# Side-chain swaps in a minibinder against a YlxR domain-containing protein

The target was a YlxR domain-containing protein from Alphaproteobacteria.

Target sequence: MTQTPDTDPDDGDGPRRRCLVLGGTQPTDLLVRFVVGPDGAIVPDVDERLPGRGFWLSARRDVVETAVKRKAFPRAARRAVAVPEDLADRLERLLLRRCLDSLGLARRSGVAVCGFDKVAEAIAAGSGWLIAAKDGGADGLRKIGQVERRSAQTVRHAEPALTAAELGAAFARDRAVHGWVGAGPLGERIARDMARLAAYRGQDEDRSAEPAQ

Starting binder sequence: NEEDEELLEFLDEIMTNLWIGMLVAYEAIEAGINAEEAEKAFERLAKMYHEVEKMYEEVERRSQ

The two are predicted to dock like this:
């Protein structure tokens, strides 16, 4: 097994890293880590848990596709690296899975709920993160917004990354248009997970412009 | 020296095997297959990897 124990850029500078394609040092919140495994294959490390030198890309499908096309990983590693042709599709599935797993944990831990009535109760009861399905209707957004405006609690909005079917699946339901995670470390993790998936799927920063389709 | 070089190779082989085990556990977690057991396995392997890495770094330092 050939492994480079040398430092990579992410070991010495805390939570900021450089995207191999876009350049520039930026916070890791919207980056995805990759490592080269012992067999020379690139492995997406969405949880940032695998040992070794990390390579980072912005969490955008077009950036990952560019990295594959321009052979960014072999160039940066200064060696041959096996890069799967379906890396971009695999990464979307991994980012989605992480969102669903994080929400599932929050549900089992009692800090996440879904459905209009339960979310409205949660908004009244405490601070947290409001999750809206990206394919939900404008009527749903308006109704939950009215509840939010009447609350004295701090409500933050996760980037809309999940369809109603996907959000529902995290709660073992066919669909859900609204979700909620209470304030705390798990909520922060979920918000980051959703921001990366939203960026990967091509959503912009302005969620109010989301189509009403 | 050559004894240290042989030890570094041995420690590297151990780290490689631990890394592979961690990847297997990581993939099981991602797939939702026995995720709770896979998390426990991942944490144990990561701990062992860290300990072996410390040994590797110590031997590497004294061999330079």
């Amino acid at each position: 097994m050939t492994q480079t124990p040398d430092t990579d850029p992410d070991d010495g500078d805390g939570p900021r890293r450089r995207c191999l394609v876009l350049g520039g040092t930026q916070p890791t919140d919207l980056l995805v880590r990759f490592v080269v495994g012992p067999d020379g294959a690139i492995v997406p490390d969405v949880d940032e848990r695998l040992p070794g030198r990390g390579f980072w890309l912005s969490a955008r499908r077009d950036v990952v596709e560019t990295a594959v096309k321009r052979k960014a990983f072999p160039r940066a590693a200064r060696r041959a690296v096996a890069v799967p042709e379906d890396l971009a599709d695999r990464l979307e599935r991994l980012l989605l899975r992480r969102c669903l797993d994080s929400l599932g944990l929050a549900r089992r831990s009692g800090v996440a709920v879904c459905g209009f009535d339960k979310v409205a109760e949660a908004i009244a009861a405490g601070s947290g993160w409001l999750i809206a399905a990206k394919d939900g209707g404008a009527d749903g957004l308006r109704k939950i917004g009215q509840v939010e405006r009447r609350s004295a609690q701090t409500v933050r909005h996760a980037e809309p990354a999940l369809t109603a079917a996907e959000l529902g699946a995290a709660f073992a339901r066919d669909r859900a248009v609204h979700g909620w995670v209470g304030a705390g470390p798990l909520g922060e993790r979920i918000a980051r997970d959703m921001a990366r998936l939203a960026a990967y799927r091509g959503q912009d920063e302005d969620r109010s412009a989301e189509p009403a389709q | 020296n050559e004894e240290d070089e042989e030890l570094l190779e041995f420690l590297d082989e151990i780290m490689t095997n631990l890394w592979i085990g961690m990847l297997v556990a990581y993939e099981a977690i991602e797939a939702g297959i026995n995720a709770e057991e896979a998390e426990k396995a991942f944490e144990r392997l990561a701990k062992m990897y860290h300990e072996v890495e410390k040994m590797y770094e110590e031997v590497e330092r004294r061999s330079q």

All structures and binding outcomes below came from computation, and none was measured.

## Step 1: Met15Leu and Glu30Arg

In summary, Met15Leu with Glu30Arg was a predicted improvement on the starting design. On the binder's first helix, Glu30 had rested against target Leu94 with its negative charge close to that of target Asp47. Arg30 kept the leucine contact, formed salt bridges with target Asp47 and Asp101, and made a backbone hydrogen bond with target Arg97. Binder Tyr26 stopped leaning on target Asp45.

Turning repulsion into attraction was the likely cause, since position 15 had no stable contact before or after, but the swaps were not tested separately. Both were kept, and this design became the reference, the best so far and the base for the next step.

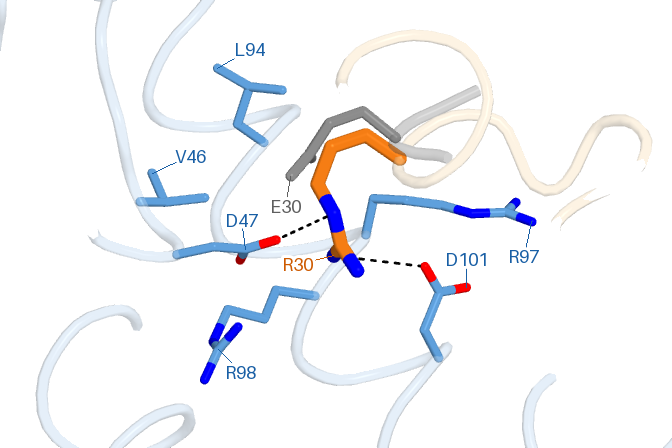
Glu30Arg, with the old side chain in gray, the new one in orange and target residues, including Asp47, Leu94, Arg97 and Asp101, in blue. Here and below, any dashes link polar atoms that lie close in one sampled model; some don't hold up in repeat predictions, and the text doesn't count them.

## Step 2: Phe42Gln

Carrying Phe42Gln, the binder was predicted to bind more weakly than the reference. Phe42, on the binder's second helix, had lain against target Arg49 and Leu50. Glutamine stayed against Arg49 and hydrogen-bonded to it but lost Leu50, while binder Tyr26 also picked up Arg49. The new polar bond apparently did not repay the loss of nonpolar surface, and the swap was dropped.

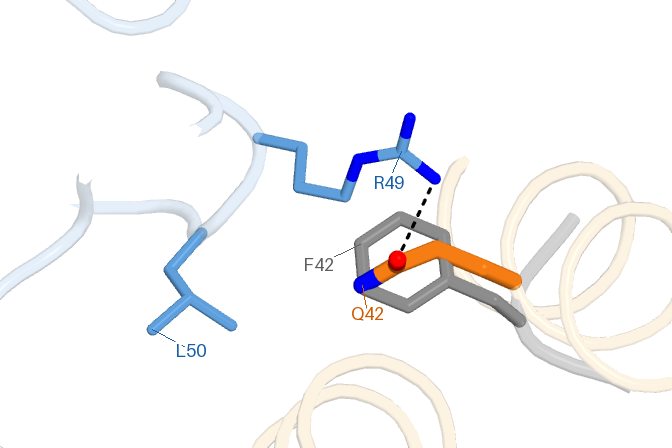
Phe42Gln beside target Arg49 and Leu50.

## Step 3: Trp19Phe and Ala31Arg

The computed consequence of Trp19Phe with Ala31Arg was weakened binding. On the first helix, binder Trp19 had covered target Val35, Gly37, Pro38, Leu50 and Pro51 and hydrogen-bonded to the Pro51 backbone, whereas binder Ala31 only grazed target Arg97. The variant could not be placed reliably on the target, so its contacts were unknown. Phenylalanine's smaller ring and missing NH donor offered a plausible explanation, though not an isolated one. Neither swap was kept.

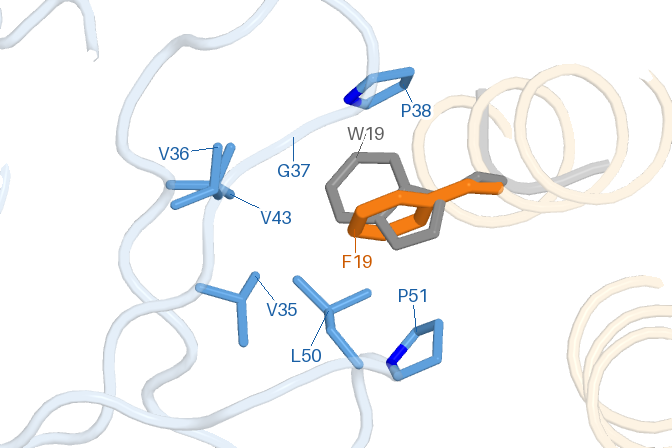
Trp19Phe among target residues including Val35, Gly37, Pro38, Leu50 and Pro51.

## Step 4: Thr16Phe

Thr16Phe amounted to a predicted setback. Binder Thr16, on the first helix, had sat against target Pro38, and with phenylalanine there no dependable binding arrangement emerged. A large ring may have been too bulky beside this target loop, although there were no new contacts to confirm it. The reference kept threonine.

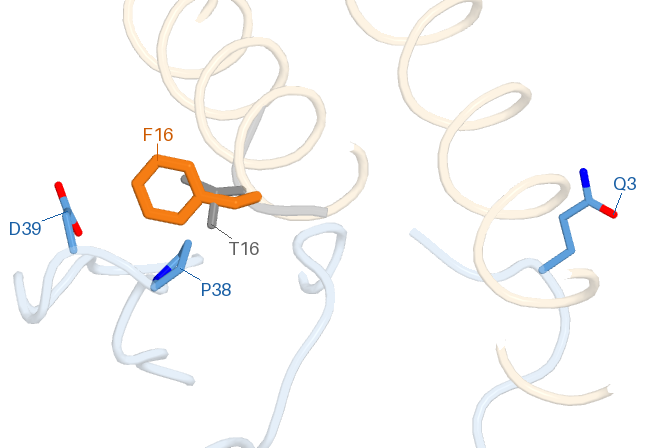
Thr16Phe with target Gln3, Pro38 and Asp39.

## Step 5: Trp19Phe, Ala35Pro and Glu37Lys

With Trp19Phe, Ala35Pro and Glu37Lys, the design was expected to be a weaker binder than the reference. Binder Phe19 still met target Gly37, Pro38 and Pro51, but it lost Val35, Leu50 and the hydrogen bond to the Pro51 backbone. Binder Ile20 gained a contact with target Pro38.

The thinner coverage suggested that phenylalanine could not fill the tryptophan's site. Binder positions 35 and 37, on the second helix, had no lasting target contact in either form, though they might have affected the fold. All three swaps were discarded.

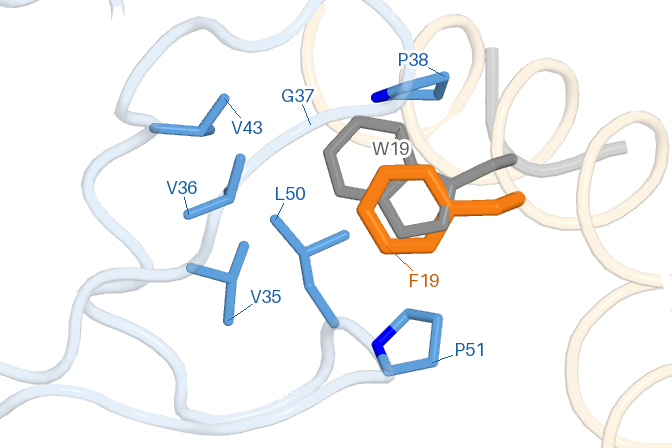
Trp19Phe with target Val35, Val36, Gly37, Pro38, Val43, Leu50 and Pro51.

## Step 6: Met22Gln

The modelled consequence of Met22Gln was weakened binding. This first-helix position touched target Pro51 with either side chain, so the contacts alone did not explain the result. A polar amide may simply have suited the nonpolar proline ring less well than methionine did. Methionine stayed.

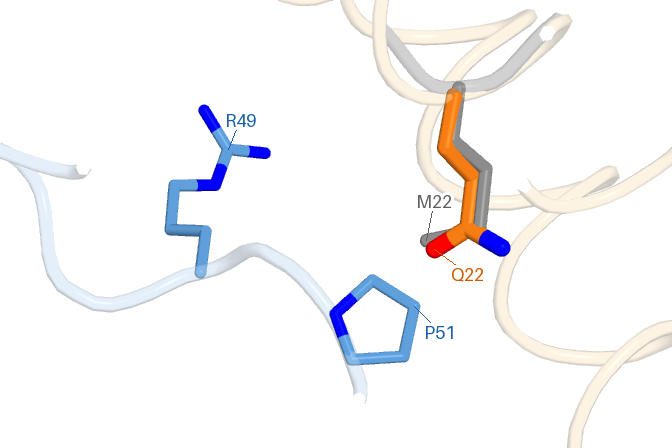
Met22Gln near target Arg49 and Pro51.

## Step 7: Phe42Asn

The prediction for Phe42Asn was a large setback. The ring that had rested on target Arg49 and Leu50 was gone, and the variant had no trustworthy placement. Asparagine is polar like glutamine but shorter, so it probably replaced even less of the ring's surface. The swap was rejected.

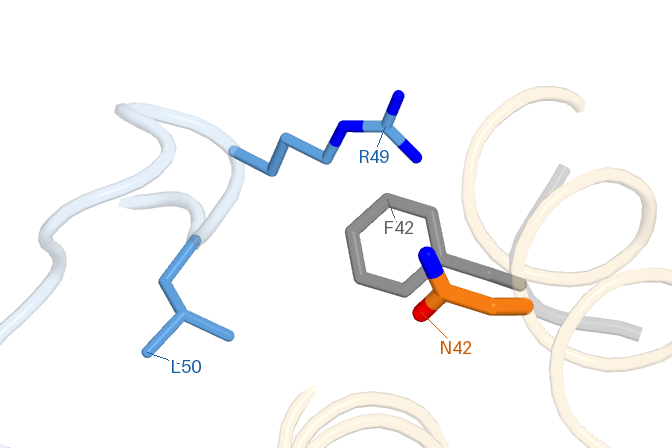
Phe42Asn alongside target Arg49 and Leu50.

## Step 8: Trp19Phe and Ala46Tyr

Carrying Trp19Phe and Ala46Tyr, the binder was predicted to be far weaker than the reference. The tryptophan spanning target Val35 to Pro51 was again removed, and a bulky tyrosine replaced a second-helix alanine that had made no consistent target contact. The modelled complex was too uncertain to read. Lost tryptophan contacts, crowding by tyrosine or both could have been responsible, and the reference stood.

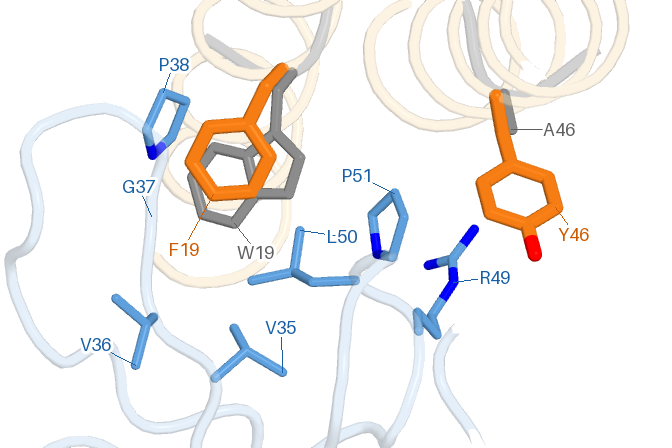
Trp19Phe and Ala46Tyr, with the variant laid onto the earlier design's pose, near target residues including Val35, Pro38, Arg49, Leu50 and Pro51.

## Step 9: Ala31Asn, Glu53Lys and Glu57Ala

Together, Ala31Asn, Glu53Lys and Glu57Ala greatly weakened predicted binding. Binder Ala31 had only brushed target Arg97, and binder Glu53 and Glu57, on the second helix, had held no steady contact. No reliable complex emerged, and the old contacts did not account for so large a loss. The shift toward positive charge was one possible factor. None of the swaps went forward.

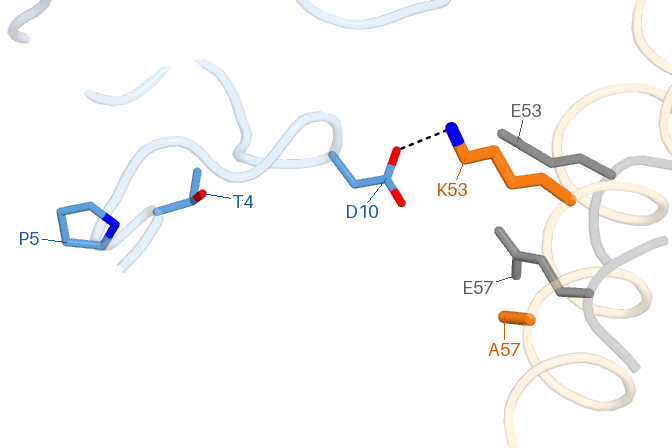
Glu53Lys and Glu57Ala with target Thr4, Pro5 and Asp10.

## Step 10: Tyr26Leu, Ala31Arg and Lys54Ala

In summary, Tyr26Leu, Ala31Arg and Lys54Ala gave a large predicted improvement. On the first helix, binder Tyr26 had touched target Asp47 and Leu50 and hydrogen-bonded to the Val46 backbone, whereas leucine lay against target Arg49 and Leu50. Binder Arg31 traded alanine's faint touch on target Arg97 for contact with Asp101 and a backbone hydrogen bond with Arg108. Binder position 54 remained without a stable partner.

The binder also shifted on the target. Its Leu23 gained target Leu50, its Arg30 exchanged target Leu94 for Arg98, its Thr16 left target Pro38, and its Trp19 lost the hydrogen bond to target Pro51. The smaller leucine and longer arginine may have allowed a better seating, but no swap could be credited alone, and Ala31Arg had also been part of the setback in step 3. All three entered the new reference.

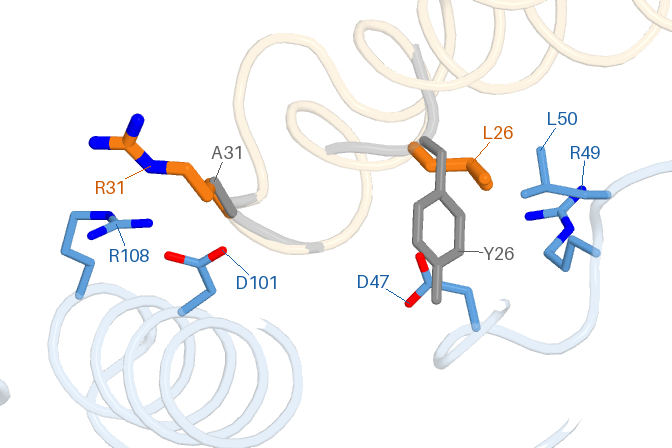
Tyr26Leu and Ala31Arg, with the old binder laid onto the new pose, beside target Asp47, Arg49, Leu50, Asp101 and Arg108.

## Step 11: Asp12Lys

Carrying Asp12Lys, the binder was expected to bind more strongly than the reference. This first-helix position only skimmed target Pro38 before and after, while binder Trp19 gained a contact with target Val43. The benefit may have come from that fuller tryptophan fit or from longer-range electrostatics, as lysine formed no salt bridge with the target. The variant became the reference.

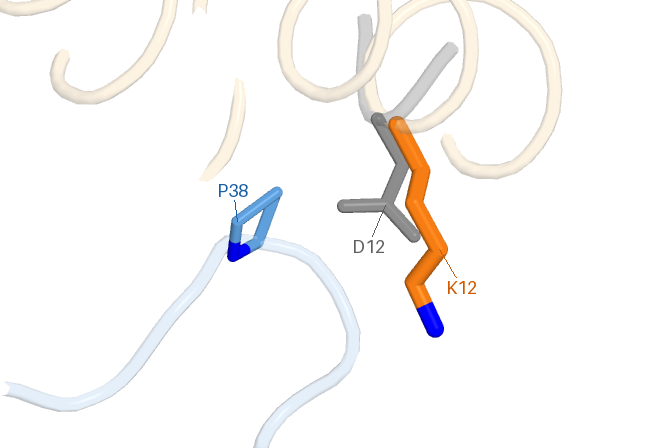
Asp12Lys near target Pro38.

## Step 12: Leu23Ala

The predicted consequence of Leu23Ala was weakened binding. Binder Leu23, on the first helix, had pressed against target Leu50, and alanine kept no regular contact with the target. A methyl group was presumably too short to reach this hydrophobic partner. Leucine was retained.

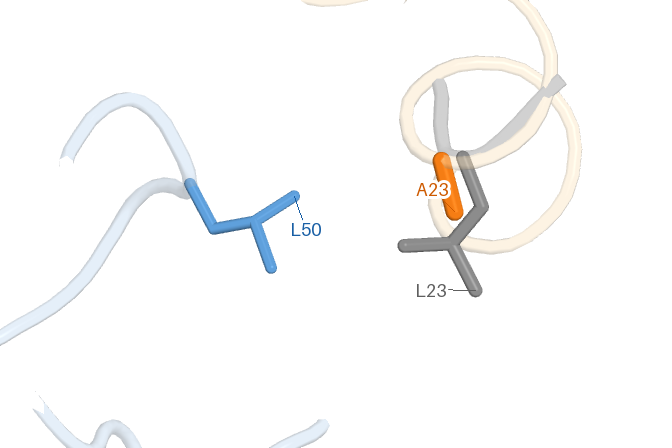
Leu23Ala beside target Leu50.

## Step 13: Lys12Arg, Arg30Tyr and Tyr49Phe

Lys12Arg, Arg30Tyr and Tyr49Phe added up to a large computed setback. Binder Tyr30 touched target Asp47, Arg98 and Arg189, but arginine's salt bridges to target Asp47 and Asp101 were gone. Binder position 12 still grazed target Pro38, and binder position 49, on the second helix, still met target Pro51. The lost charge pairing was therefore the likeliest cause, though the other swaps could have contributed. The set was dropped.

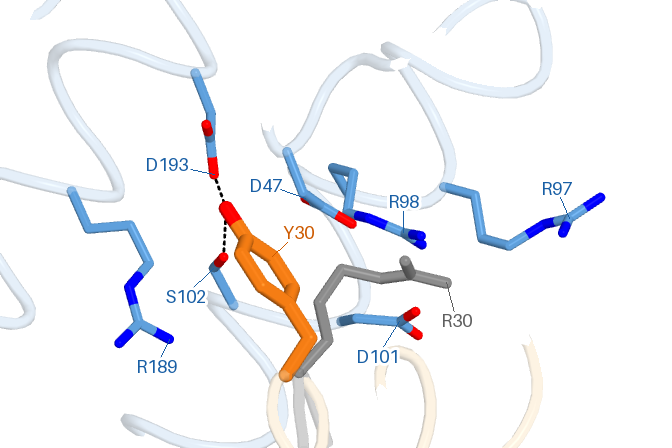
Arg30Tyr among target residues including Asp47, Arg98, Asp101 and Arg189.

## Step 14: Arg30Gln and Phe42Trp

With Arg30Gln and Phe42Trp, the binder was modelled as weaker than the reference. Binder Gln30 hydrogen-bonded to target Arg98 and stayed against Arg98 and Asp101, but it lost Asp47 and could form no salt bridges. Binder Trp42 kept the contact with target Arg49 and added a hydrogen bond to its backbone, and binder Arg31 gained a salt bridge with target Asp101. These additions seemed not to make up for the charge at position 30, although the tryptophan may have had its own cost. Neither swap was adopted.

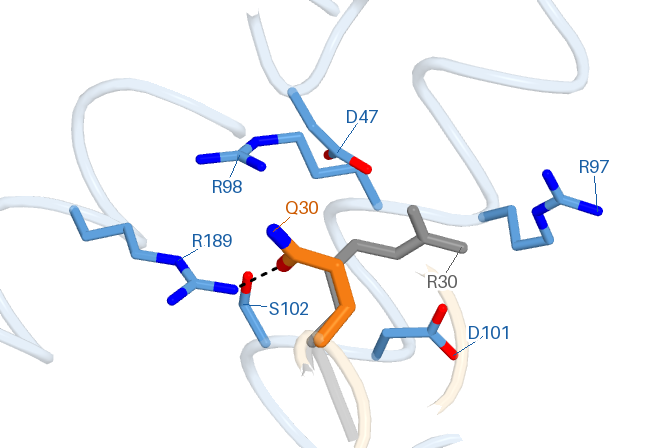
Arg30Gln with target residues including Asp47, Arg98 and Asp101.

## Step 15: Glu43Gln

Glu43Gln left predicted binding essentially preserved. Binder Glu43, on the second helix, had formed a salt bridge with target Arg49 in the starting design, but in the reference it no longer had a persistent contact. Glutamine only just reached Arg49, so there was apparently little to lose or gain. The reference was unchanged.

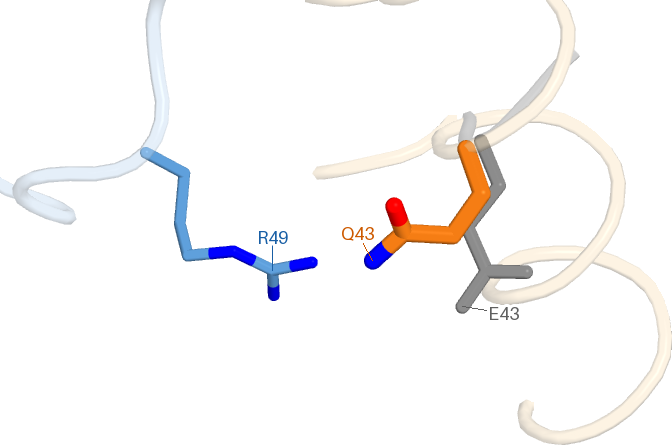
Glu43Gln near target Arg49.

## Step 16: Trp19Met, Leu26Glu and Tyr49Met

The summary for Trp19Met, Leu26Glu and Tyr49Met was a large predicted setback. Binder Trp19 had covered the target's nonpolar patch around Val35, Val43 and Pro51, binder Leu26 had met target Arg49 and Leu50, and binder Tyr49 had rested on target Pro51. The variant could not be positioned with confidence. Removing both rings and putting a charge beside target Leu50 probably disrupted the hydrophobic centre of the interface, but the effects could not be separated. All were rejected.

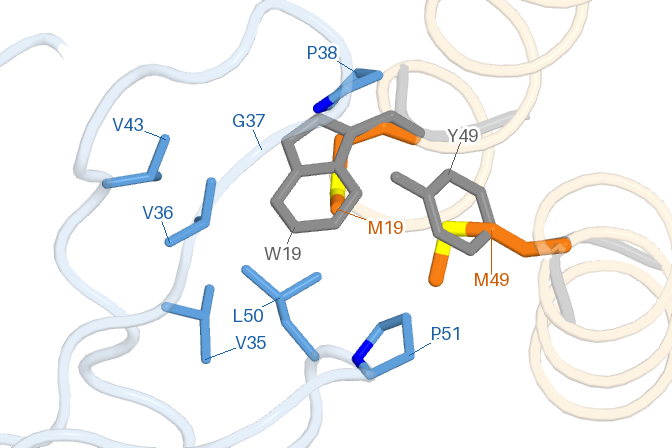
Trp19Met and Tyr49Met, with the variant laid onto the earlier design's pose, among target residues including Val35, Pro38, Val43, Leu50 and Pro51.

## Step 17: Arg30Asn and Glu39Trp

Carrying Arg30Asn and Glu39Trp, the binder was expected to be much weaker than the reference. Binder Asn30 hydrogen-bonded to target Asp47 and touched Arg98, without the salt bridges to Asp47 and Asp101. On the second helix, binder Trp39 lay against target Arg49, where glutamate had formed a salt bridge. Binder Arg31 again paired with target Asp101, but losing complementary charges at both sites likely outweighed that. The pair was discarded.

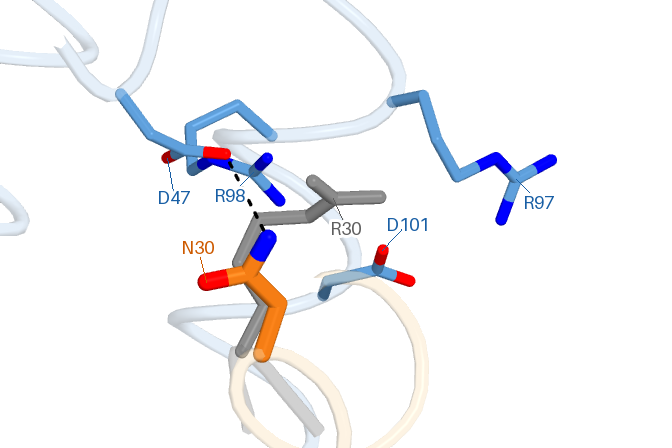
Arg30Asn beside target Asp47, Arg97, Arg98 and Asp101.

## Step 18: Leu15Ala, Glu39Asp and Phe42Leu

The computed consequence of Leu15Ala, Glu39Asp and Phe42Leu was roughly preserved binding. Binder position 15 stayed in marginal contact with target Pro38. Binder Asp39 kept the salt bridge to target Arg49, binder Leu42 lay against that same arginine, and binder Leu26 gained target Asp47. Retaining an acid at 39 and a nonpolar side chain at 42 appeared sufficient in this combination. With no clear gain, the swaps were not carried forward.

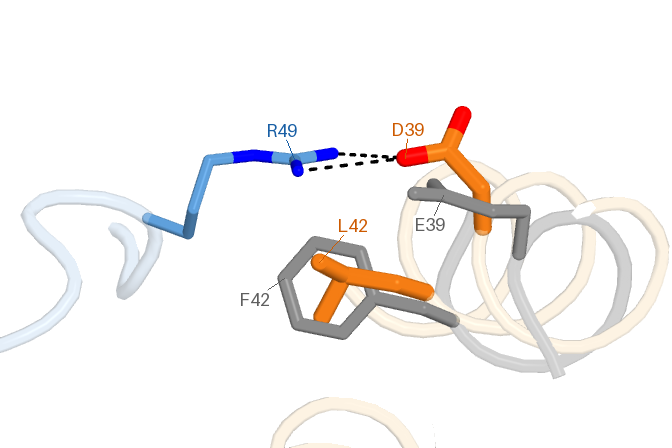
Glu39Asp and Phe42Leu around target Arg49.

## The final design

The best design overall was the reference from step 11, predicted to bind far better than the start. It carried Asp12Lys, Met15Leu, Tyr26Leu, Glu30Arg, Ala31Arg and Lys54Ala, and its interface was modelled with confidence.

Final binder sequence: NEEDEELLEFLKEILTNLWIGMLVALEAIRRGINAEEAEKAFERLAKMYHEVEAMYEEVERRSQ

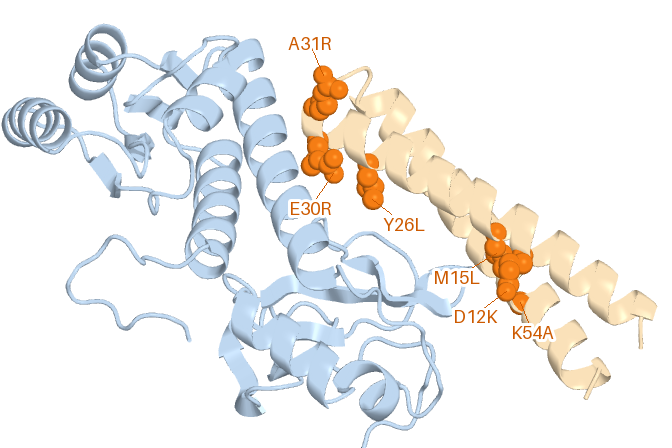
The whole final complex, with the target in pale blue, the binder in pale orange and the side chains that differ from the start as orange spheres.

## What this target wants from a binder

The predictions favored hydrophobic cover over target Val35, Gly37, Pro38, Val43, Leu50 and Pro51. Binder Trp19 spanned that patch, with Met22 and Tyr49 on target Pro51 and with Leu23 and Leu26 on target Leu50. Every design lacking Trp19 fared worse, though each also carried other swaps.

Around this centre, the predictions favored complementary charge: arginine at binder position 30 for target Asp47 and Asp101, and an acid at binder position 39 for target Arg49. Against that target arginine, binder position 42 did best with phenylalanine or, in one combination, leucine. Lysine was preferred to aspartate at binder position 12, and binder Arg31 reached target Asp101 and Arg108 as part of the largest gain.

The changes to avoid were polar amides at binder positions 22 and 42, alanine at 23, an acidic or neutral residue at 30 and, at least in the earlier pose, phenylalanine at 16. Designs that gained hydrogen bonds while giving up salt bridges or nonpolar cover were predicted to bind more weakly.